A minibinder against a bacterial nucleotidyltransferase family protein

Our target was a bacterial protein of the nucleotidyltransferase family, or possibly one domain of it. The site ran across several strands and their adjoining loops, with a helical region to one side, and it mixed hydrophobic side chains with acidic and basic ones.

The target sequence: MNLNADLKEFLGLLNSRGVDYVIVGAHCLAFHGRPRYTGDLDILISPTPDNAAKIAKLVVAFGFEEVSEEDFLERDQLIQLGRAPYRIDLLTGLLGVETKEALATKVHATLEDIPVPMLSKRLLIKNKAAVGRPQDLADLETLKDQ

The starting binder, 94 residues long: MKRLSPEELAEKLLEDEEFVEKFRELVDEYLATPVTRYKDLKKVLKYFRDYVEEKYGPVSADDFKEAFDLAMRVFIPDYSGISENAFALFYMNN

Here is the predicted structure of the unmutated complex.
């Protein structure tokens, strides 16, 4: 798996600025299941005032000036930075999973030698079950067989 | 009555001048800034879903996602597809 330089920089900023986050989505599935290529980065963030201030400042510093703290305080929010083929998705919620629990049960991992927190396998399974599309149920069964 | 595959559905929609005109407008708004909020993505997804369901009836979530991604690739050739979590947020709330 090969992250581009911008994605690596963003992860570095998340870490150096102390943002409370966890990796979800395809990278998390690859970590717990079978490695798969993915260009997108999906990040669940804590929607607290302190964390929202940190992430809004970080996103502006990264070059995306049209965000504010209010964007990261909304329930069930998605903010997409950039375009295909490499996009960063910032989420404030994940279906079937309590955000507070997700952030309290992080699994330590790396993406191309960058330390990152991952959503736990148990909560990834819970998320897949809650979404419940055929692909999600297939992914869920793969995770359970490990 | 046979259900259309996602490929067949995307092809029919892309031959439909009314659909293409409006879908392009919404996609152009989506592309106007490098920052997209859920409400902007929702406009494009909701139009697609409403149009498809009106013309062709209900489709499964997986077929909808695949047809949507195929249609988007016509307007954004290197479009990697909507993220699974973003799509789930839309589909479960709408």

Every structure and binding outcome here was computed, and none rests on an experimental measurement of affinity.

In the starting model, binder residues 34 to 38 ran alongside target residues 78 to 82, held by backbone hydrogen bonds. Helix 5 of the binder and the loop before it reached from the target's R87 and D89 toward its V131 and R133, with helix 4 close by. Each round was built on, and compared with, the best design up to that point, which I will call the working design.

Round 1. Introducing Y38H into the binder lowered its predicted affinity. At the start of helix 3, Y38 had made a backbone hydrogen bond with target L78 and also packed against that leucine. Histidine kept the bond but lost the packing, and a new salt bridge between binder D62 and target R133 did not make up for it. The smaller, more polar ring probably covered the leucine less well, and we kept tyrosine.

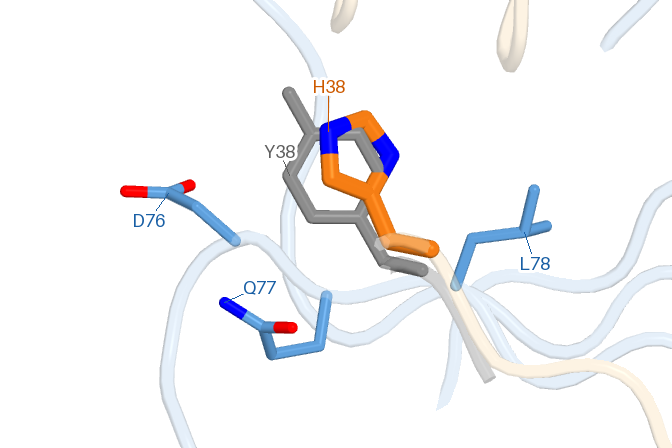
Y38H beside target D76, Q77 and L78, with the old side chain in gray, the new one in orange and target residues in blue. Throughout, dashed lines are the polar contacts of just the one model drawn; the text counts only contacts that most of the models share.

Round 2. The modelled interaction of the R37K variant gained strength over the working design. On the binder's strand, arginine had formed a salt bridge with target D71, hydrogen-bonded to the backbone of target E66 and packed on target I79. Lysine preserved all of this and also packed against D71. Its slimmer tip may simply have fitted the space better. R37K was carried forward.

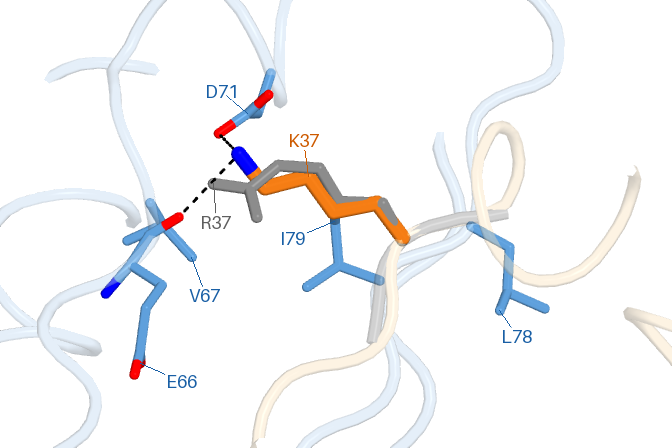
R37K with target E66, V67, D71, L78 and I79.

Round 3. A88R weakened predicted binding. In helix 5, alanine had rested on target V131. Arginine still did so, and it reached target D136 for a salt bridge, but it also brought positive charge close to the target's K128 and R133. Repulsion from those neighbors plausibly outweighed the new ion pair, so alanine stayed.

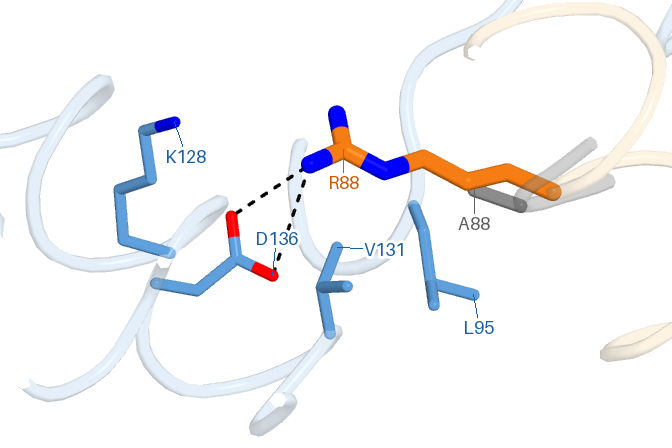
A88R with target L95, K128, V131 and D136.

Round 4. Benchmarked against the working design, the D62T variant ranked lower for predicted binding. This helix 4 aspartate had only grazed target R133 and P134, and threonine grazed just the proline. Elsewhere, binder A86 came away from target L78. Such faint contacts explained little, although an acid near R133 may have offered an attraction that neutral threonine could not. We retained D62.

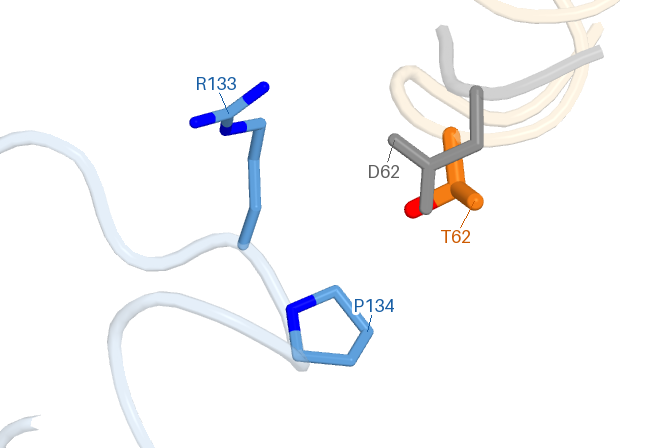
D62T with target R133 and P134.

Round 5. Under T33N and N85R together, the computed affinity moved sharply downward. Binder T33, in the loop before the strand, had been in marginal contact with target E66, while N85 in helix 5 had hydrogen-bonded to target D42 and packed on target L91. The variant could not be placed reliably on the target, leaving no new contacts to read. Arginine might have been too long for the space at 85, but the two replacements could not be judged separately, and neither was kept.

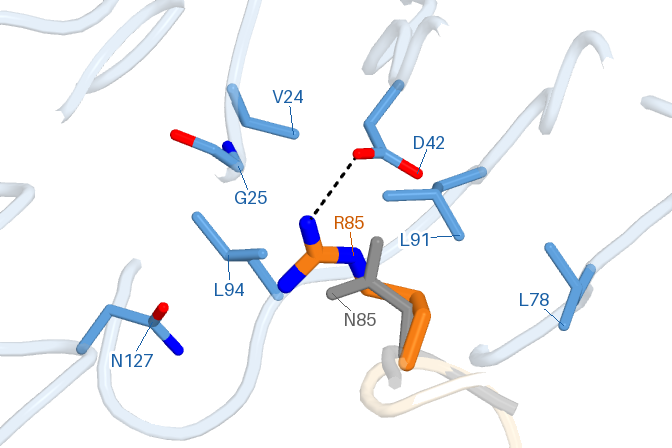
N85R with target V24, G25, D42, L78, L91, L94 and N127.

Round 6. Introducing Y38N greatly lowered the predicted affinity. Tyrosine had contributed both backbone bonding and side-chain packing at target L78; with asparagine, the model found no dependable arrangement of the complex. A short, polar amide offers little surface to a leucine, which would fit the loss of packing seen with histidine. The working design was unchanged.

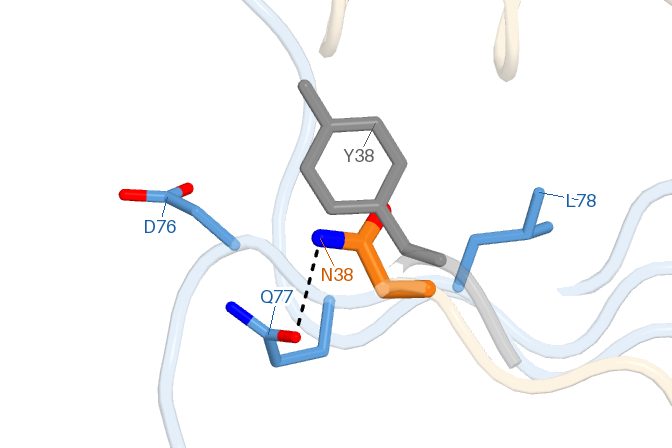
Y38N with target D76, Q77 and L78.

Round 7. The I76A variant kept roughly the modelled binding strength of the working design. This loop isoleucine had only brushed target R83, and alanine made no lasting contact at all. Binder T33 settled against target E66, while binder A86 left target L78. The side chain at 76 apparently gave little to the interface, but removing it brought no advantage, so isoleucine remained.

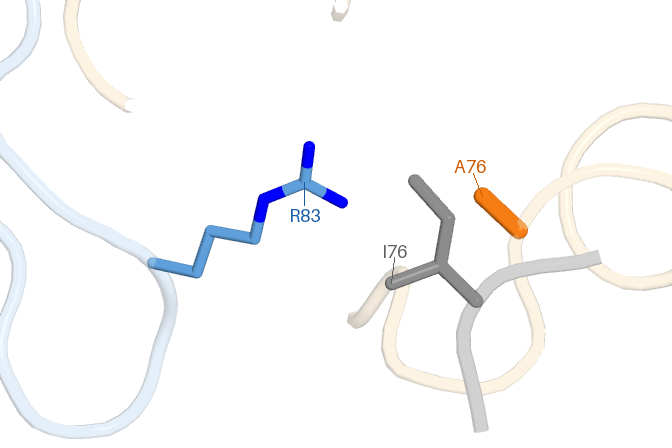
I76A with target R83.

Round 8. Y38L weakened predicted binding. Like tyrosine, leucine both packed on target L78 and kept the backbone hydrogen bond to it. Elsewhere, binder T33 gained a backbone hydrogen bond to target R83, and binder E84 came close to the like-charged target D136. The local contacts did not account for the decline. I would infer that hydrophobicity alone was insufficient and that tyrosine's broad ring mattered, and Y38 stayed.

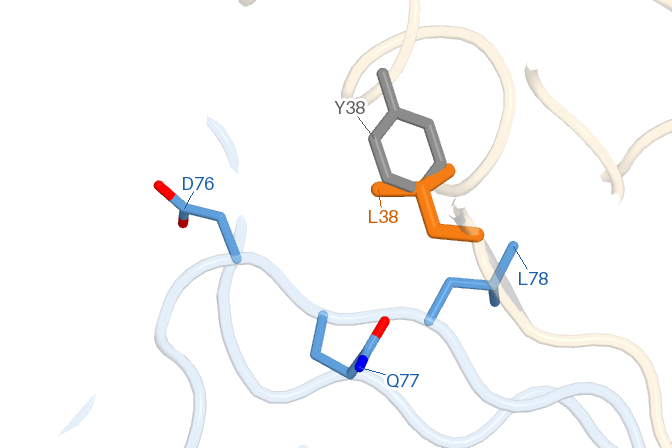
Y38L with target D76, Q77 and L78.

Round 9. Set against the working design, the L89W variant ranked lower for computed binding. In helix 5, leucine had packed on target D76; tryptophan spread over the target's Q77, L78, L91 and G93 as well. Binder T33 picked up contacts with target E66 and R83, but binder A86 lost its packing on target L78. The bulky indole may have disturbed the seating of the helix, so that touching more of the target did not mean fitting it better. We kept leucine.

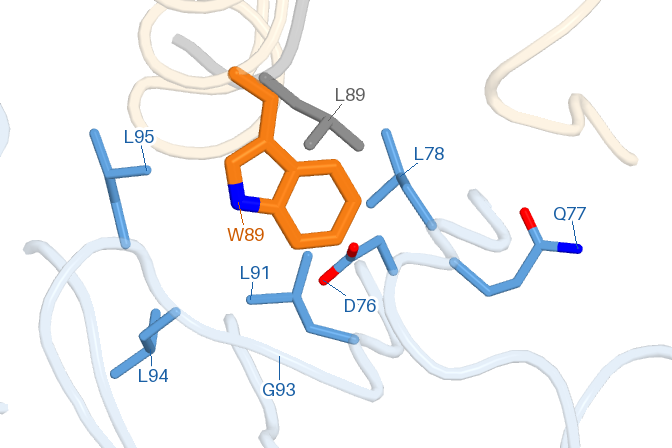
L89W with target D76, Q77, L78, L91, G93, L94 and L95.

Round 10. Under K37N, the predicted affinity fell steeply. Lysine had lain against target I79 and D71, with its amine pairing with D71 and a hydrogen bond reaching the backbone of target E66. The asparagine variant yielded no trustworthy pose. Asparagine lacks both the charge and the nonpolar stem of lysine, and this round alone could not tell us which mattered more. K37 remained.

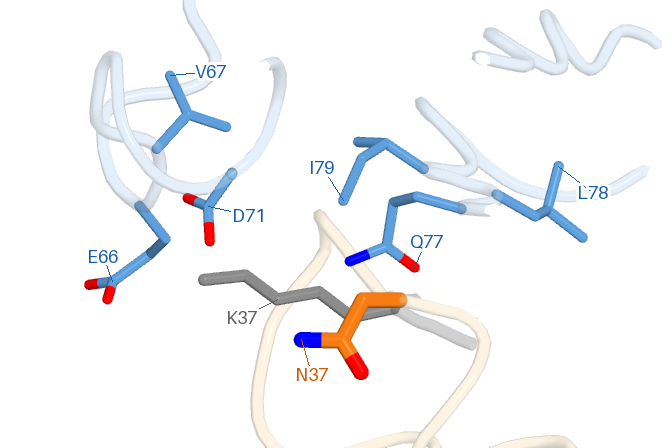
K37N with target E66, V67, D71, Q77, L78 and I79.

Round 11. Introducing K37I left the predicted affinity about where it was. Isoleucine gave up the salt bridge and the hydrogen bond to target E66, yet still packed on target D71 and I79. Binder K39 took over the pairing with D71, and binder T33 and S83 gained hydrogen bonds to target R83 and Q80, respectively. Alongside asparagine, this suggested that nonpolar packing mattered at 37 and that the charge could be supplied from nearby. With no clear gain, lysine stayed.

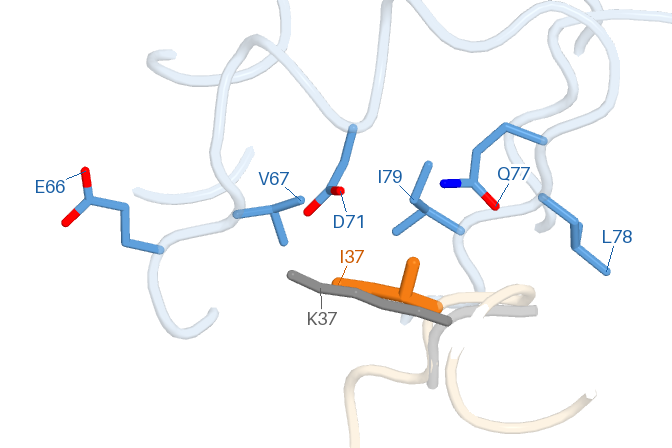
K37I with target E66, V67, D71, Q77, L78 and I79.

Round 12. The modelled interaction of the variant carrying T33R and S80P gained strength over the working design. Where threonine had hardly reached target E66, arginine formed a salt bridge with it. In the loop before helix 5, proline exchanged serine's hydrogen bond to target R87 for packing on target A84 and R87, and it may also have stiffened that loop. Either replacement, or both, could have been responsible. They were carried forward together.

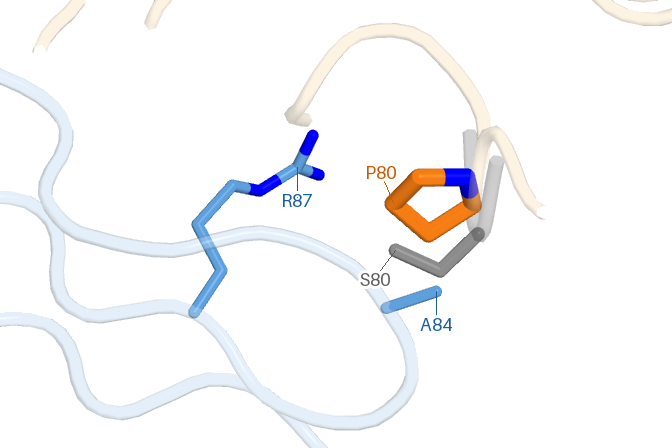
S80P with target A84 and R87.

Round 13. E84R weakened predicted binding. The helix 5 glutamate had paired with target R133, and reversing its charge switched the salt bridge to target D136. Binder N85 gained a hydrogen bond to target D89, but binder A88 lost its packing on target V131. As at position 88, an arginine that reached D136 was a poor bargain, perhaps because it put positive charge near R133 and here also shifted the helix. We kept E84.

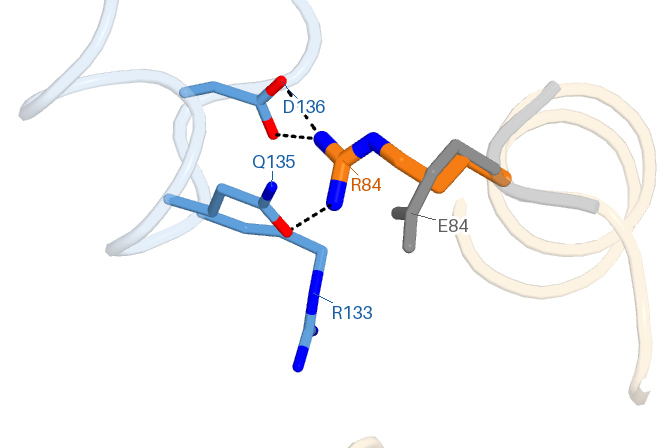
E84R with target R133, Q135 and D136.

Round 14. Compared with the working design, the A86L variant ranked lower for predicted binding. Alanine and leucine alike packed on target L78 from helix 5, so the contacts offered no explanation. The larger side chain may have crowded a spot that a methyl group already filled, and alanine was retained.

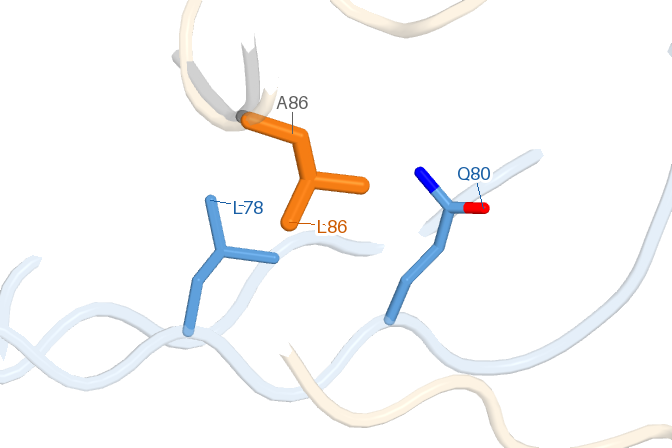
A86L with target L78 and Q80.

Round 15. Under D78F, the computed affinity dropped a long way. This loop aspartate had lain at the fringe of target A84, and phenylalanine found no stable contact. The losses appeared elsewhere: binder R33 and E84 gave up their salt bridges to target E66 and R133, and binder G81 lost its backbone hydrogen bond to target R87. Aspartate may have helped shape the loop that positioned the binder, so a light contact did not make it dispensable. D78 stayed.

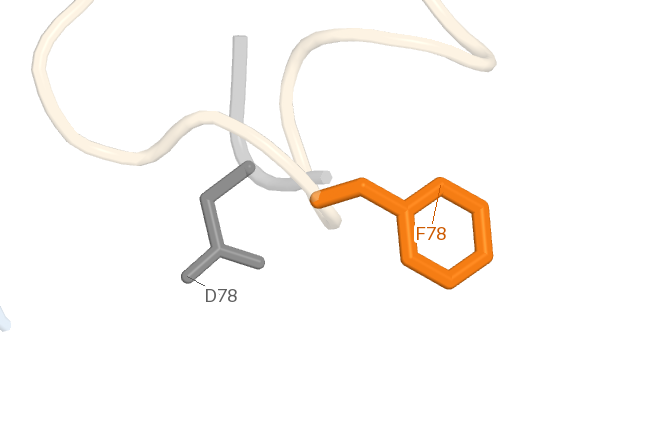
D78F, shown with the old binder laid onto the new pose and no target residue near enough to draw.

Round 16. Introducing Y38E lowered the predicted affinity by a wide margin. Glutamate held the backbone hydrogen bond with target L78 but lost tyrosine's packing. Binder K37 also lost its hold on target I79 and the E66 backbone, and binder R33 lost its salt bridge. New contacts from binder Y30, R33 and V35 to target Q80, R87 and V67, respectively, did not compensate. An acid beside a leucine, and near target D76, probably unsettled this whole stretch. Tyrosine again remained.

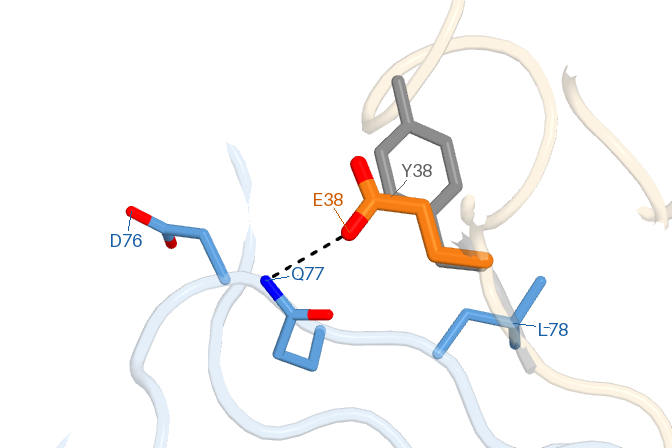
Y38E with target D76, Q77 and L78.

Round 17. The modelled interaction of the L41Q variant lost much of the working design's strength. In helix 3, leucine had made only glancing contact with target Q80, and glutamine made none that persisted. The salt bridge from binder R33 to target E66 also disappeared. These changes seemed small for so large an effect, so the leucine may have been supporting the binder's own fold. We kept it.

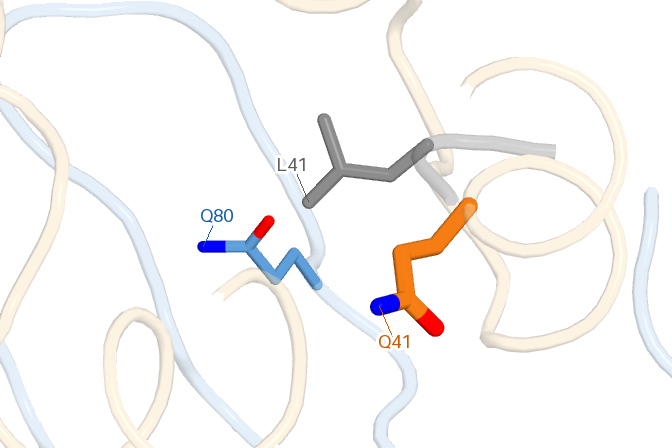
L41Q with target Q80.

Round 18. S83N strengthened predicted binding. Just before helix 5, serine had hydrogen-bonded to target Q80 and D89. Asparagine kept D89, traded Q80 for target D42 and packed on target L78. Binder N85 let go of target D42 and L91, and binder A86 left L78. Meanwhile, binder Y38 gained a backbone hydrogen bond to target Q77, binder K65 packed on target R133, and binder E84 drew near the like-charged target D136. The longer amide probably suited the gap between the target's aspartates, and S83N was carried forward.

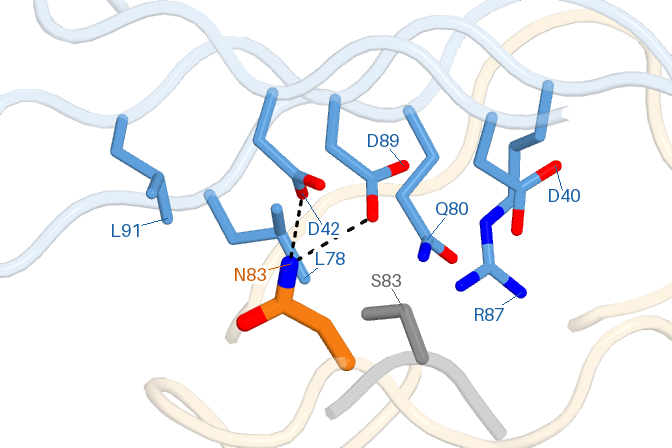
S83N with target D40, D42, L78, Q80, R87, D89 and L91.

The best design overall therefore carried T33R, R37K, S80P and S83N. It ranked far above the start for predicted binding, and its interface was modelled with confidence.

The final sequence: MKRLSPEELAEKLLEDEEFVEKFRELVDEYLARPVTKYKDLKKVLKYFRDYVEEKYGPVSADDFKEAFDLAMRVFIPDYPGINENAFALFYMNN

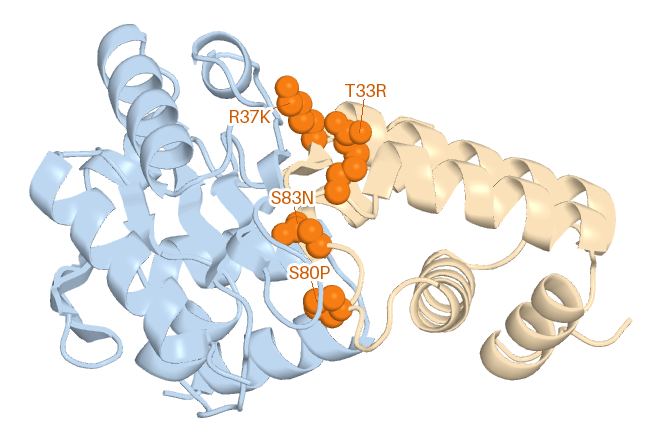
The whole final complex, with the target in pale blue, the binder in pale orange and the side chains that differ from the start as orange spheres.

So what did this target want? The predictions favored a binder whose P34, T36 and Y38 paired backbone to backbone with target G82, Q80 and L78, with binder V35 covering target F64 and V67. At binder position 38 they preferred tyrosine to every alternative tried, especially asparagine and glutamate. At 37 they favored a side chain able to pack on target D71 and I79, with lysine and isoleucine about equal. Arginine at 33, facing target E66, and proline at 80, against target A84 and R87, were favored as a pair.

Further along, the predictions favored asparagine at binder position 83, bridging target D42 and D89, and acids at 62 and 84, near target R133. Helix 5 did better in the models with modest side chains: alanine at 86 and 88, and leucine at 89. The changes to avoid, on this computed evidence, were arginine at 84 or 88, extra bulk at 86 or 89, and the swap of D78 for an aromatic or L41 for a polar residue, however little those last two appeared to touch the target.